# Mutating an antibody Fv against a Methylobacterium PilZ domain-containing protein

Target sequence: MGLVSARTDGHPGSRGEIILASRSPVVECRVLALTATGATLAVPAGTVVTDAITLAIAGEFVMRRCRVVWRRHRRLGVAFELPV

Starting Fv: VH: QVQLVQSGAEVKKPGASVKVSCKASGYTGTSLSMHWVRQAPGQGLEWMGRILVMFGDTKYAPRLQDRVTMTRDTSTSTVYMELSSLRSEDTAVYYCARGVPSSYGDLAYWGQGTTVTVSS VL: DVVMTQSPLSLPVTLGQPASISCKSSQSLLEDYGYQGLNWFQQRPGQSPRRLIYEASNRDSGVPDRFSGSGSGTDFTLKISRVEAEDVGVYYCMQDLQYPYTFGQGTRLEIK

Folding the sequences together gives this model.
């Protein structure tokens, strides 16, 4: 819902960076949906990530530890390990 | 407001290297990229590459990847672009530029430019 | 690499009249989730480039509403509804869908 009319910084899809346990390579993504508990991410074709990742979202000052809960073609669904 | 301030003009001889700095002030969030774009006199714009500032990941234009290196110093919010084995055709104004979430996409904010002249 | 082709390369315009610049990409810039990786920049004489339009049609903050972007896929247009003296400069389109980012050749807008 975006009471601030969808964030002034975000639409459609904020930039994101997926950080793997190895810390490299970083996977650039788009955040297509974001809730208090998780996100839907658009990723490059052929992207492979582990089940546990860290997500940095453009405009946020903290990174989020996430668990990948589903994978589809060029999409990831993630759950945040700690509520924000 | 984001401001990008670049180091001053440089005059170099062929075969030398140049290292240009770009210091960001203002917003510095966790997802941050810095891009470098150059412009030879009277010519168009050429994207050289980018660095993801938080972790140092780089992508370079294939034409330059053998000669360009981008690094960062997160403690000073400064990004560096080094171009080696300089040639006269590297004479150009070098710009840093970045995107921020408020405007989506890259290259929303630009530095003032750094003139690099390569001459004998 | 995605090739960006602008036309015209030189655009003399009478003050107060409209101007239109075309940019065509060698492949589609549209992602299936709706992102379009097309941007427009203005470079006034002696200045750094300034982004005018992102995602094909969105004006950046502080860009006058006489500037508009349109188009989809491979065919994009920047329009200036009424050219003012301060609009003199070179205009570039650029794609940011894939690396390397690539610019069009530029369109020089001049007052005739």
């Amino acid at each position: 819902m975006g009471l601030v009319s969808a964030r002034t910084d975000g639409h459609p899809g904020s930039r994101g960076e997926i950080i793997l346990a190895s810390r490299s390579p970083v996977v650039e993504c788009r955040v297509l949906a974001l809730t208090a508990t998780g996100a839907t991410l658009a990723v490059p074709a052929g992207t492979v990530v582990t089940d546990a990742i860290t997500l940095a979202i453009a405009g946020e000052f903290v990174m989020r530890r996430c668990r990948v809960v589903w994978r589809r073609h060029r999409r990831l669904g993630v759950a945040f390990e700690l509520p924000v | 407001q984001v401001q990008l301030v670049q180091s001053g003009a440089e005059v170099k001889k062929p075969g030398a290297s140049v290292k240009v700095s770009c210091k960001a002030s203002g917003y510095t969030g966790t997802s941050l990229s810095m891009h470098w774009v150059r412009q030879a006199p009277g010519q168009g714009l050429e994207w050289m590459g980018r660095i993801l500032v938080m972790f140092g990941d780089t992508k370079y234009a294939p034409r330059l990847q053998d000669r360009v290196t981008m690094t960062r110093d997160t403690s000073t919010s400064t990004v560096y672009m080094e171009l080696s084995s300089l040639r006269s055709e590297d004479t150009a104004v070098y710009y840093c530029a970045r995107g921020v979430p408020s405007s989506y996409g890259d290259l929303a904010y630009w530095g003032q430019g750094t003139t690099v002249t390569v001459s004998s | 690499d995605v090739v960006m082709t602008q036309s015209p390369l030189s655009l003399p315009v009478t003050l107060g009249q409209p101007a239109s610049i075309s940019c065509k990409s060698s492949q589609s810039l549209l992602e299936d989730y709706g992102y379009q990786g097309l941007n427009w920049f203005q470079q006034r004489p002696g200045q750094s480039p300034r982004r005018l339009i992102y995602e094909a049609s969105n004006r950046d903050s502080g860009v006058p509403d006489r500037f508009s972007g349109s188009g989809s896929g491979t065919d994009f247009t920047l329009k200036i509804s009424r050219v003012e003296a301060e609009d003199v400069g070179v205009y570039y389109c650029m794609q940011d869908l894939q690396y390397p980012y690539t610019f069009g050749q530029g369109t020089r807008l001049e007052i005739k």

The target is a PilZ domain-containing protein from Methylobacterium. Binder residues carry H: or L: for the heavy or light chain, target residues have no prefix, and numbering is sequential along each chain rather than by an antibody scheme.

The site spans strands and loops. It includes a largely nonpolar patch (I19, V26, A56, A58, F61, V62, M63), the acids E17 and E28, and the arginines R15, R30, R74 and R75. Every structure and every effect on binding here is computed, and none is measured.

Each step mutates the incumbent, the best design so far.

## 1. H:S31E

H:S31E scores below the starting design. In CDR-H1, the serine hydrogen-bonds to E17 and fits against A56 and A58, whereas the glutamate variant cannot be placed reliably on the target. A longer, negative side chain beside E17 probably brings both crowding and repulsion.

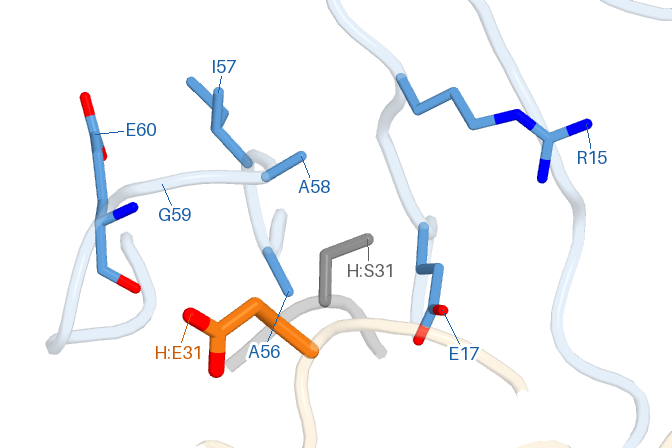
H:S31E is laid onto the earlier pose near E17, A56 and A58, with the old side chain gray, the new one orange and target residues blue. Each close-up shows one of several predicted models, with close polar atoms joined by dashes; the text counts only contacts that most of the models share.

## 2. H:R50K and L:Y33P

With H:R50K and L:Y33P, the modelled interface deteriorates sharply, and no dependable pose emerges. In the incumbent, H:R50 of CDR-H2 forms a salt bridge with E28, and L:Y33 of CDR-L1 lies against R30, L32 and A42. Lysine keeps the charge but changes its geometry, while proline removes the aromatic ring and constrains the backbone. Either could be responsible.

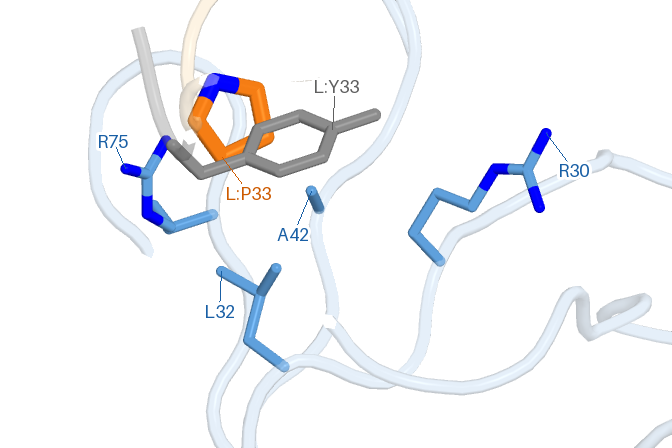
L:Y33P is shown with R30, L32, A42 and R75.

## 3. H:T30I

The H:T30I variant is expected to be a stronger binder and becomes the incumbent. This CDR-H1 threonine touches F61, V62 and M63, and its hydroxyl bonds to the E60 backbone. Isoleucine gives up the hydroxyl but extends the packing to A56 and E60, and a main-chain bond with G59 joins the one with E60. Nearby, H:T28 meets F61. The mostly nonpolar surroundings seem to reward the extra hydrocarbon.

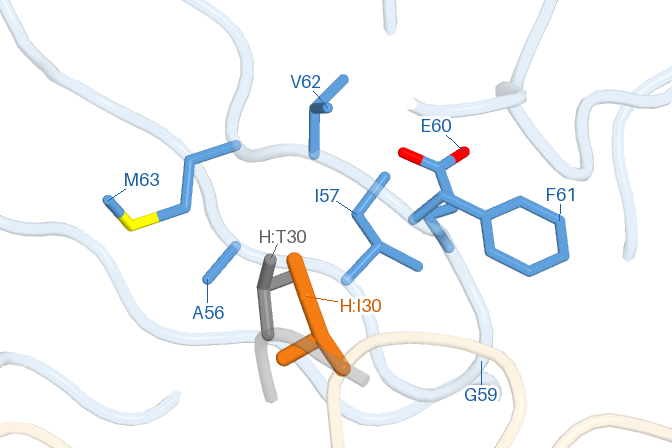
H:T30I is shown with A56, G59, E60, F61, V62 and M63.

## 4. H:S102D

H:S102D is superior by the score and is carried forward. The CDR-H3 serine has no lasting target contact, while the aspartate's backbone hydrogen-bonds to R7. Elsewhere, H:Y27 and H:D57 gain bonds to the backbones of G59 and V26, and H:T28 eases away from F61. No salt bridge appears, so the benefit may come from how the loop settles.

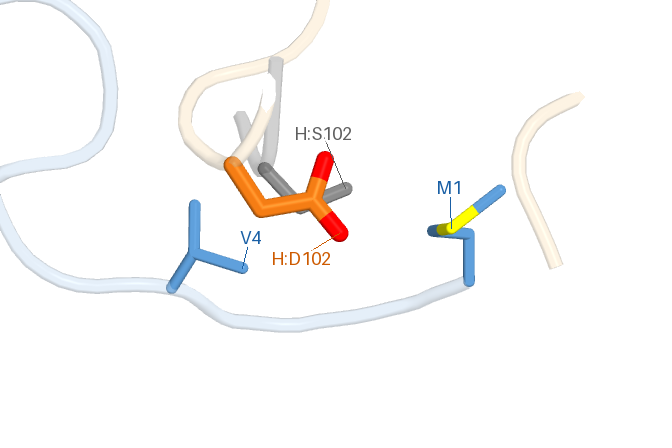
H:S102D appears with M1 and V4.

## 5. H:L52G and H:Y109T

Together, H:L52G and H:Y109T score far below the incumbent, leaving the binding pose uncertain. H:L52 in CDR-H2 rests on E17, V26 and E28, and glycine offers neither packing nor a polar side chain in its place. H:Y109 in CDR-H3 has no stable target contact but might support its loop, so the loss cannot be assigned to one mutation.

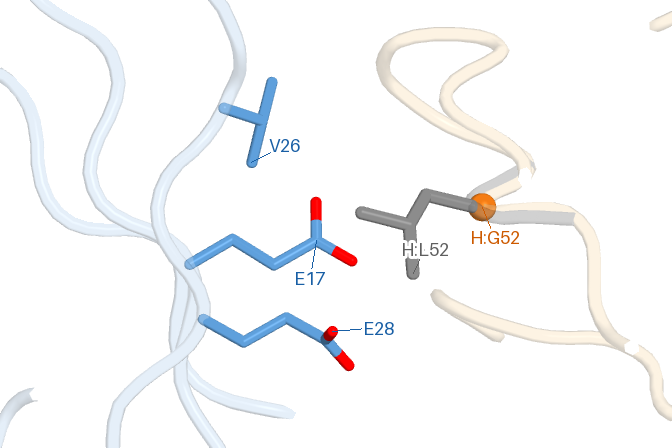
H:L52G is laid onto the earlier pose beside E17, V26 and E28.

## 6. H:T28V and H:M54V

The variant with H:T28V and H:M54V is expected to be a weaker binder. In CDR-H1, valine packs against F61, which threonine only grazes. In CDR-H2, methionine reaches both A56 and M63, but the shorter valine reaches only M63. That lost reach may outweigh the gain, though the mutations are not tested separately.

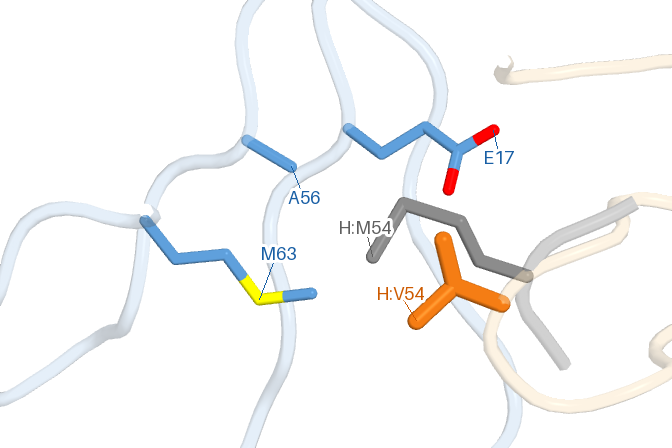
H:M54V is drawn with E17, A56 and M63.

## 7. L:D32E and L:Y99N

Combining L:D32E with L:Y99N gives a design that is far inferior by the score and has no trustworthy pose. In the incumbent, L:D32 of CDR-L1 pairs with R75, and L:Y99 of CDR-L3 both touches and hydrogen-bonds to E28. Glutamate may misplace the charge, asparagine may fall short of E28, or both.

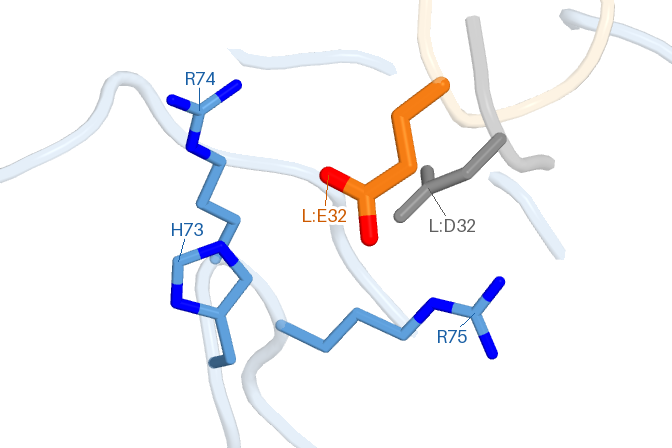
L:D32E is shown with H73, R74 and R75.

## 8. H:D102L

The modelled interface deteriorates with H:D102L. Leucine finds no steady partner, and the backbone bond to R7 disappears. H:P101 also loses G59 and H:Y104 loses G13, although L:D32 gains a salt bridge with R74. These losses fit the idea that H:D102 helps position CDR-H3.

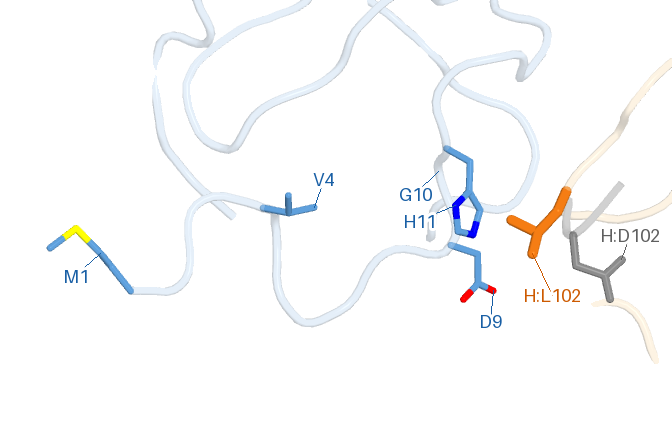
H:D102L appears with M1, V4, D9, G10 and H11.

## 9. L:Y33M

L:Y33M scores far below the incumbent. Tyrosine spans R30, L32 and A42 on the target's strands, whereas methionine retains only L32. In the heavy chain, H:T28 regains F61 and H:Y27 loses its bond to G59. Nonpolar contact with L32 alone seems insufficient, which suggests that engaging R30 matters.

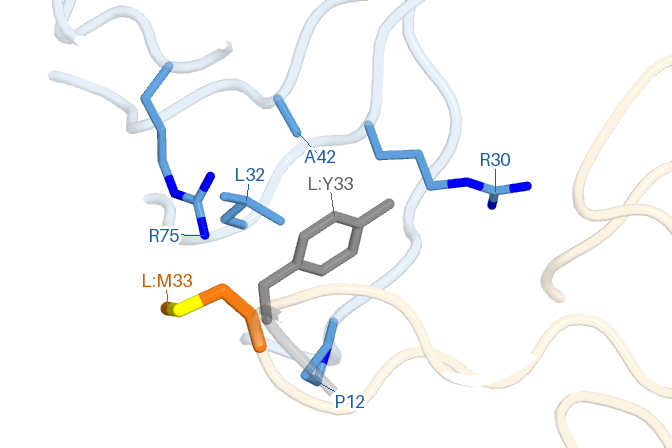
L:Y33M is drawn with R30, L32 and A42.

## 10. L:Y33F

L:Y33F is inferior by the score. Phenylalanine keeps the contacts with R30, L32 and A42 and adds R75, while L:D32 picks up R74, so the contacts do not explain the result. One possibility is that this arginine-rich neighborhood prefers a side chain with a polar group.

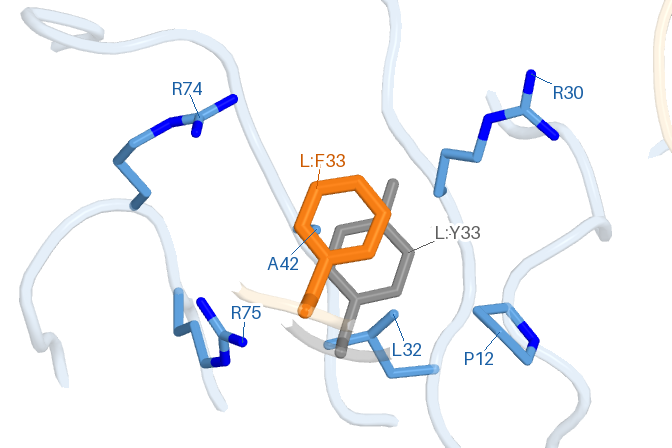
L:Y33F is shown with R30, L32, A42, R74 and R75.

## 11. H:L32R

H:L32R is expected to make a weaker binder. The CDR-H1 leucine nestles against R15, G16, E17 and A58, but arginine merely brushes E17 despite their opposite charges. H:S31 and H:F55 gain packing, yet H:I30 and H:P101 lose contacts with G59, and H:Y104 loses G13. A compact nonpolar shape probably suits this spot better than a long cation.

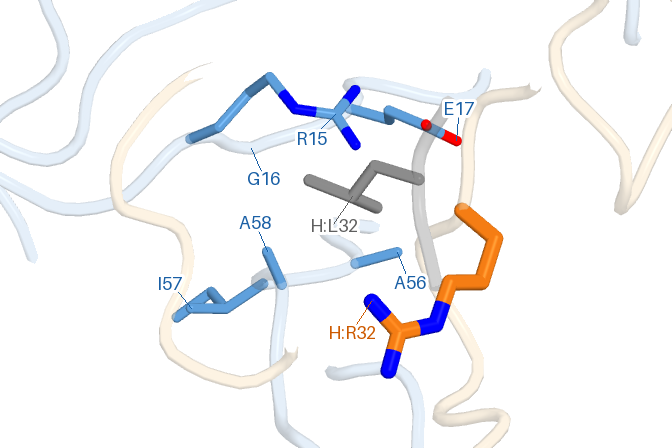
H:L32R appears with R15, G16, E17 and A58.

## 12. H:P101A and H:D102E

Under H:P101A and H:D102E, both in CDR-H3, the modelled interface deteriorates greatly. Proline touches V4, A58 and G59, of which alanine keeps only G59, and glutamate lacks the aspartate's backbone bond to R7. A new salt bridge from L:D32 to R74 does not compensate. Both mutations add flexibility, which may unsettle the loop, but their shares are unknown.

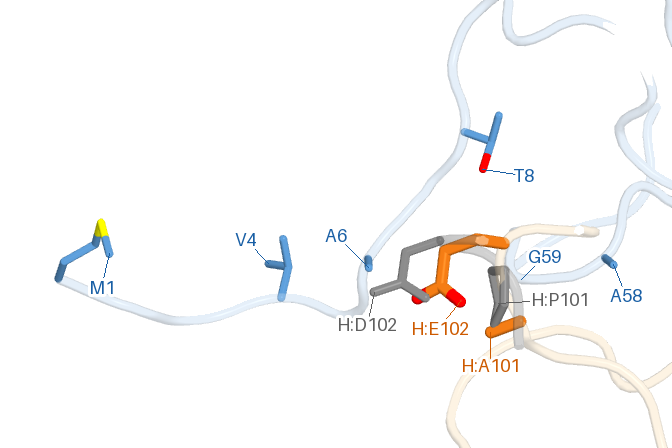
H:P101A and H:D102E are drawn with V4, A58 and G59.

## 13. L:Y33D

L:Y33D scores above the incumbent and replaces it. Aspartate gives up A42, keeps L32 and turns the packing against R30 into a salt bridge. In the heavy chain, H:F55 gains M63, and H:P101 and H:Y104 gain hydrogen bonds with S14 and G13, while H:Y27 loses G59 and H:Y104 loses H11. Pairing with R30 is apparently worth more than the ring's broad surface.

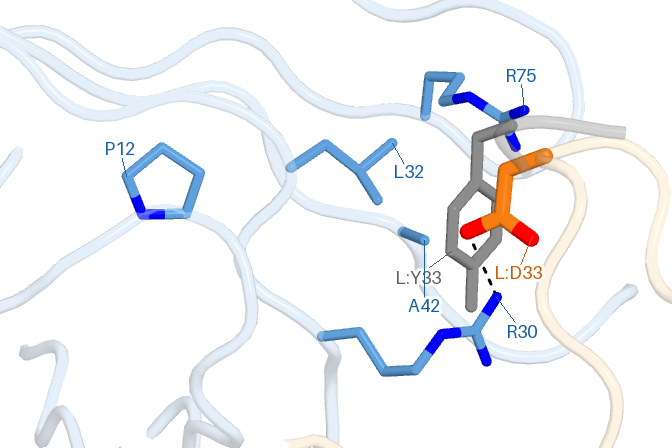
L:Y33D is shown with R30, L32, A42 and R75.

## 14. L:D33E

With L:D33E, the design is expected to be a much weaker binder. Glutamate still touches L32, but its salt bridge goes to R75 instead of R30. Although H:Y27 recovers G59, H:Y104 loses its contact with S14 and its bonds to the G13 and V31 backbones. The extra methylene seems to carry the same charge to a less useful place.

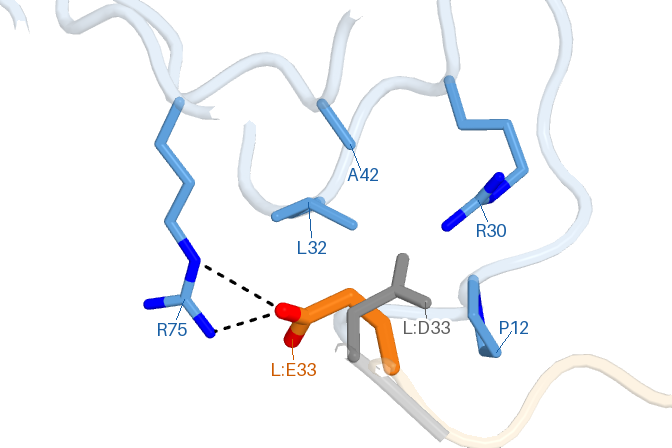
L:D33E appears with R30, L32 and R75.

## 15. H:L52S and H:F55T

The modelled interface improves with H:L52S and H:F55T, and both CDR-H2 mutations are kept. Serine trades leucine's packing against E17, V26 and E28 for a hydrogen bond to E17, which glycine has no side chain to make. Threonine holds I19 and V26 but releases M63.

Around them, H:S33 bonds to E17, H:D57 bonds to S24 and H:I30 reaches I57, while H:Y104 loses its bond to G13. The smaller residues may let neighboring polar groups approach the target, though neither mutation can be credited alone.

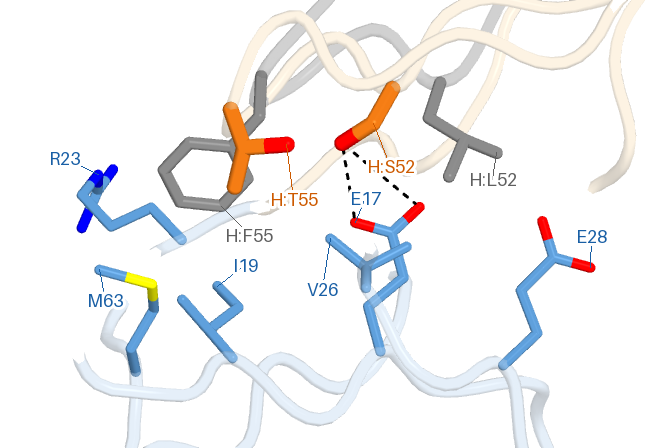
H:L52S and H:F55T are drawn with E17, I19, V26, E28 and M63.

## 16. H:Y104L

H:Y104L scores about level with the incumbent, which stays in place. The CDR-H3 tyrosine touches G13, S14, R30 and V31 and hydrogen-bonds to the V31 backbone. Leucine instead lies along P12 to R15, preserving the main-chain bond to R15. L:D32 gains R74 and L:D33 gains P12 and A42, while H:D106 loses its packing against R15. These exchanges plausibly cancel.

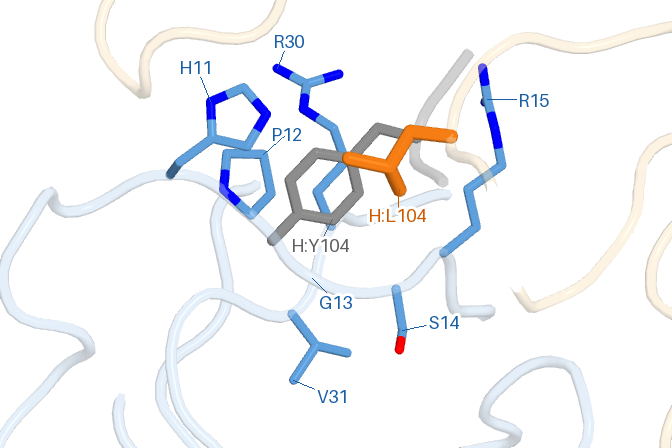
H:Y104L is shown with P12, G13, S14, R15, R30 and V31.

## The resulting design

The best design overall comes from step 15. It carries H:T30I, H:L52S, H:F55T, H:S102D and L:Y33D, scores far above the start and has a confidently predicted interface.

Final Fv: VH: QVQLVQSGAEVKKPGASVKVSCKASGYTGISLSMHWVRQAPGQGLEWMGRISVMTGDTKYAPRLQDRVTMTRDTSTSTVYMELSSLRSEDTAVYYCARGVPDSYGDLAYWGQGTTVTVSS VL: DVVMTQSPLSLPVTLGQPASISCKSSQSLLEDDGYQGLNWFQQRPGQSPRRLIYEASNRDSGVPDRFSGSGSGTDFTLKISRVEAEDVGVYYCMQDLQYPYTFGQGTRLEIK

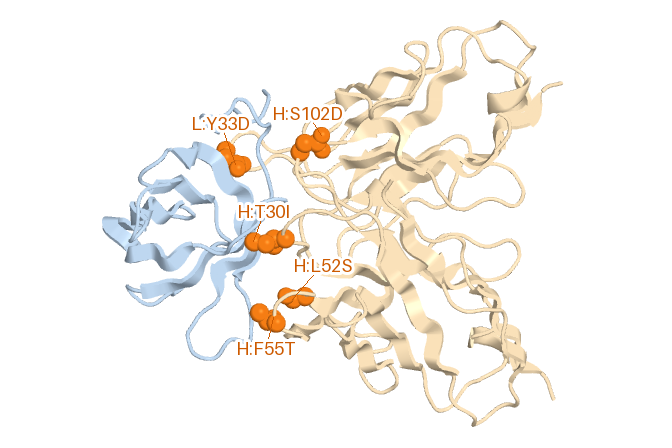
The whole final complex has the target in pale blue, the binder in pale orange and the side chains that differ from the start as orange spheres.

## What this target wants from a binder

At the nonpolar patch, the predictions favor aliphatic side chains. H:I30 covers A56, I57 and F61 to M63 while its backbone pairs with G59 and E60. H:L32, H:M54 and H:P101 supply the surrounding packing.

Near the target's acids, they favor hydrogen-bond donors: the small H:S33 and H:S52 for E17, and the longer H:R50 and L:Y99 for E28. Alongside H:S52, the modest H:T55 suffices against I19 and V26.

For the arginines, they favor well-placed carboxylates. L:D33 pairs with R30, L:E31 with R30 and R74, L:D32 with R75, and L:D96 with R15. In CDR-H3, aspartate is preferred at H:102, while H:104 accepts tyrosine or leucine.

The predictions argue against glutamate at H:31, arginine at H:32, leucine at H:102, and methionine, phenylalanine or glutamate at L:33. Glycine at H:52, alanine at H:101 and proline at L:33 are also suspect, though each is seen only with a second mutation. Even a conservative swap can be costly here, because reach and shape appear to matter as much as charge.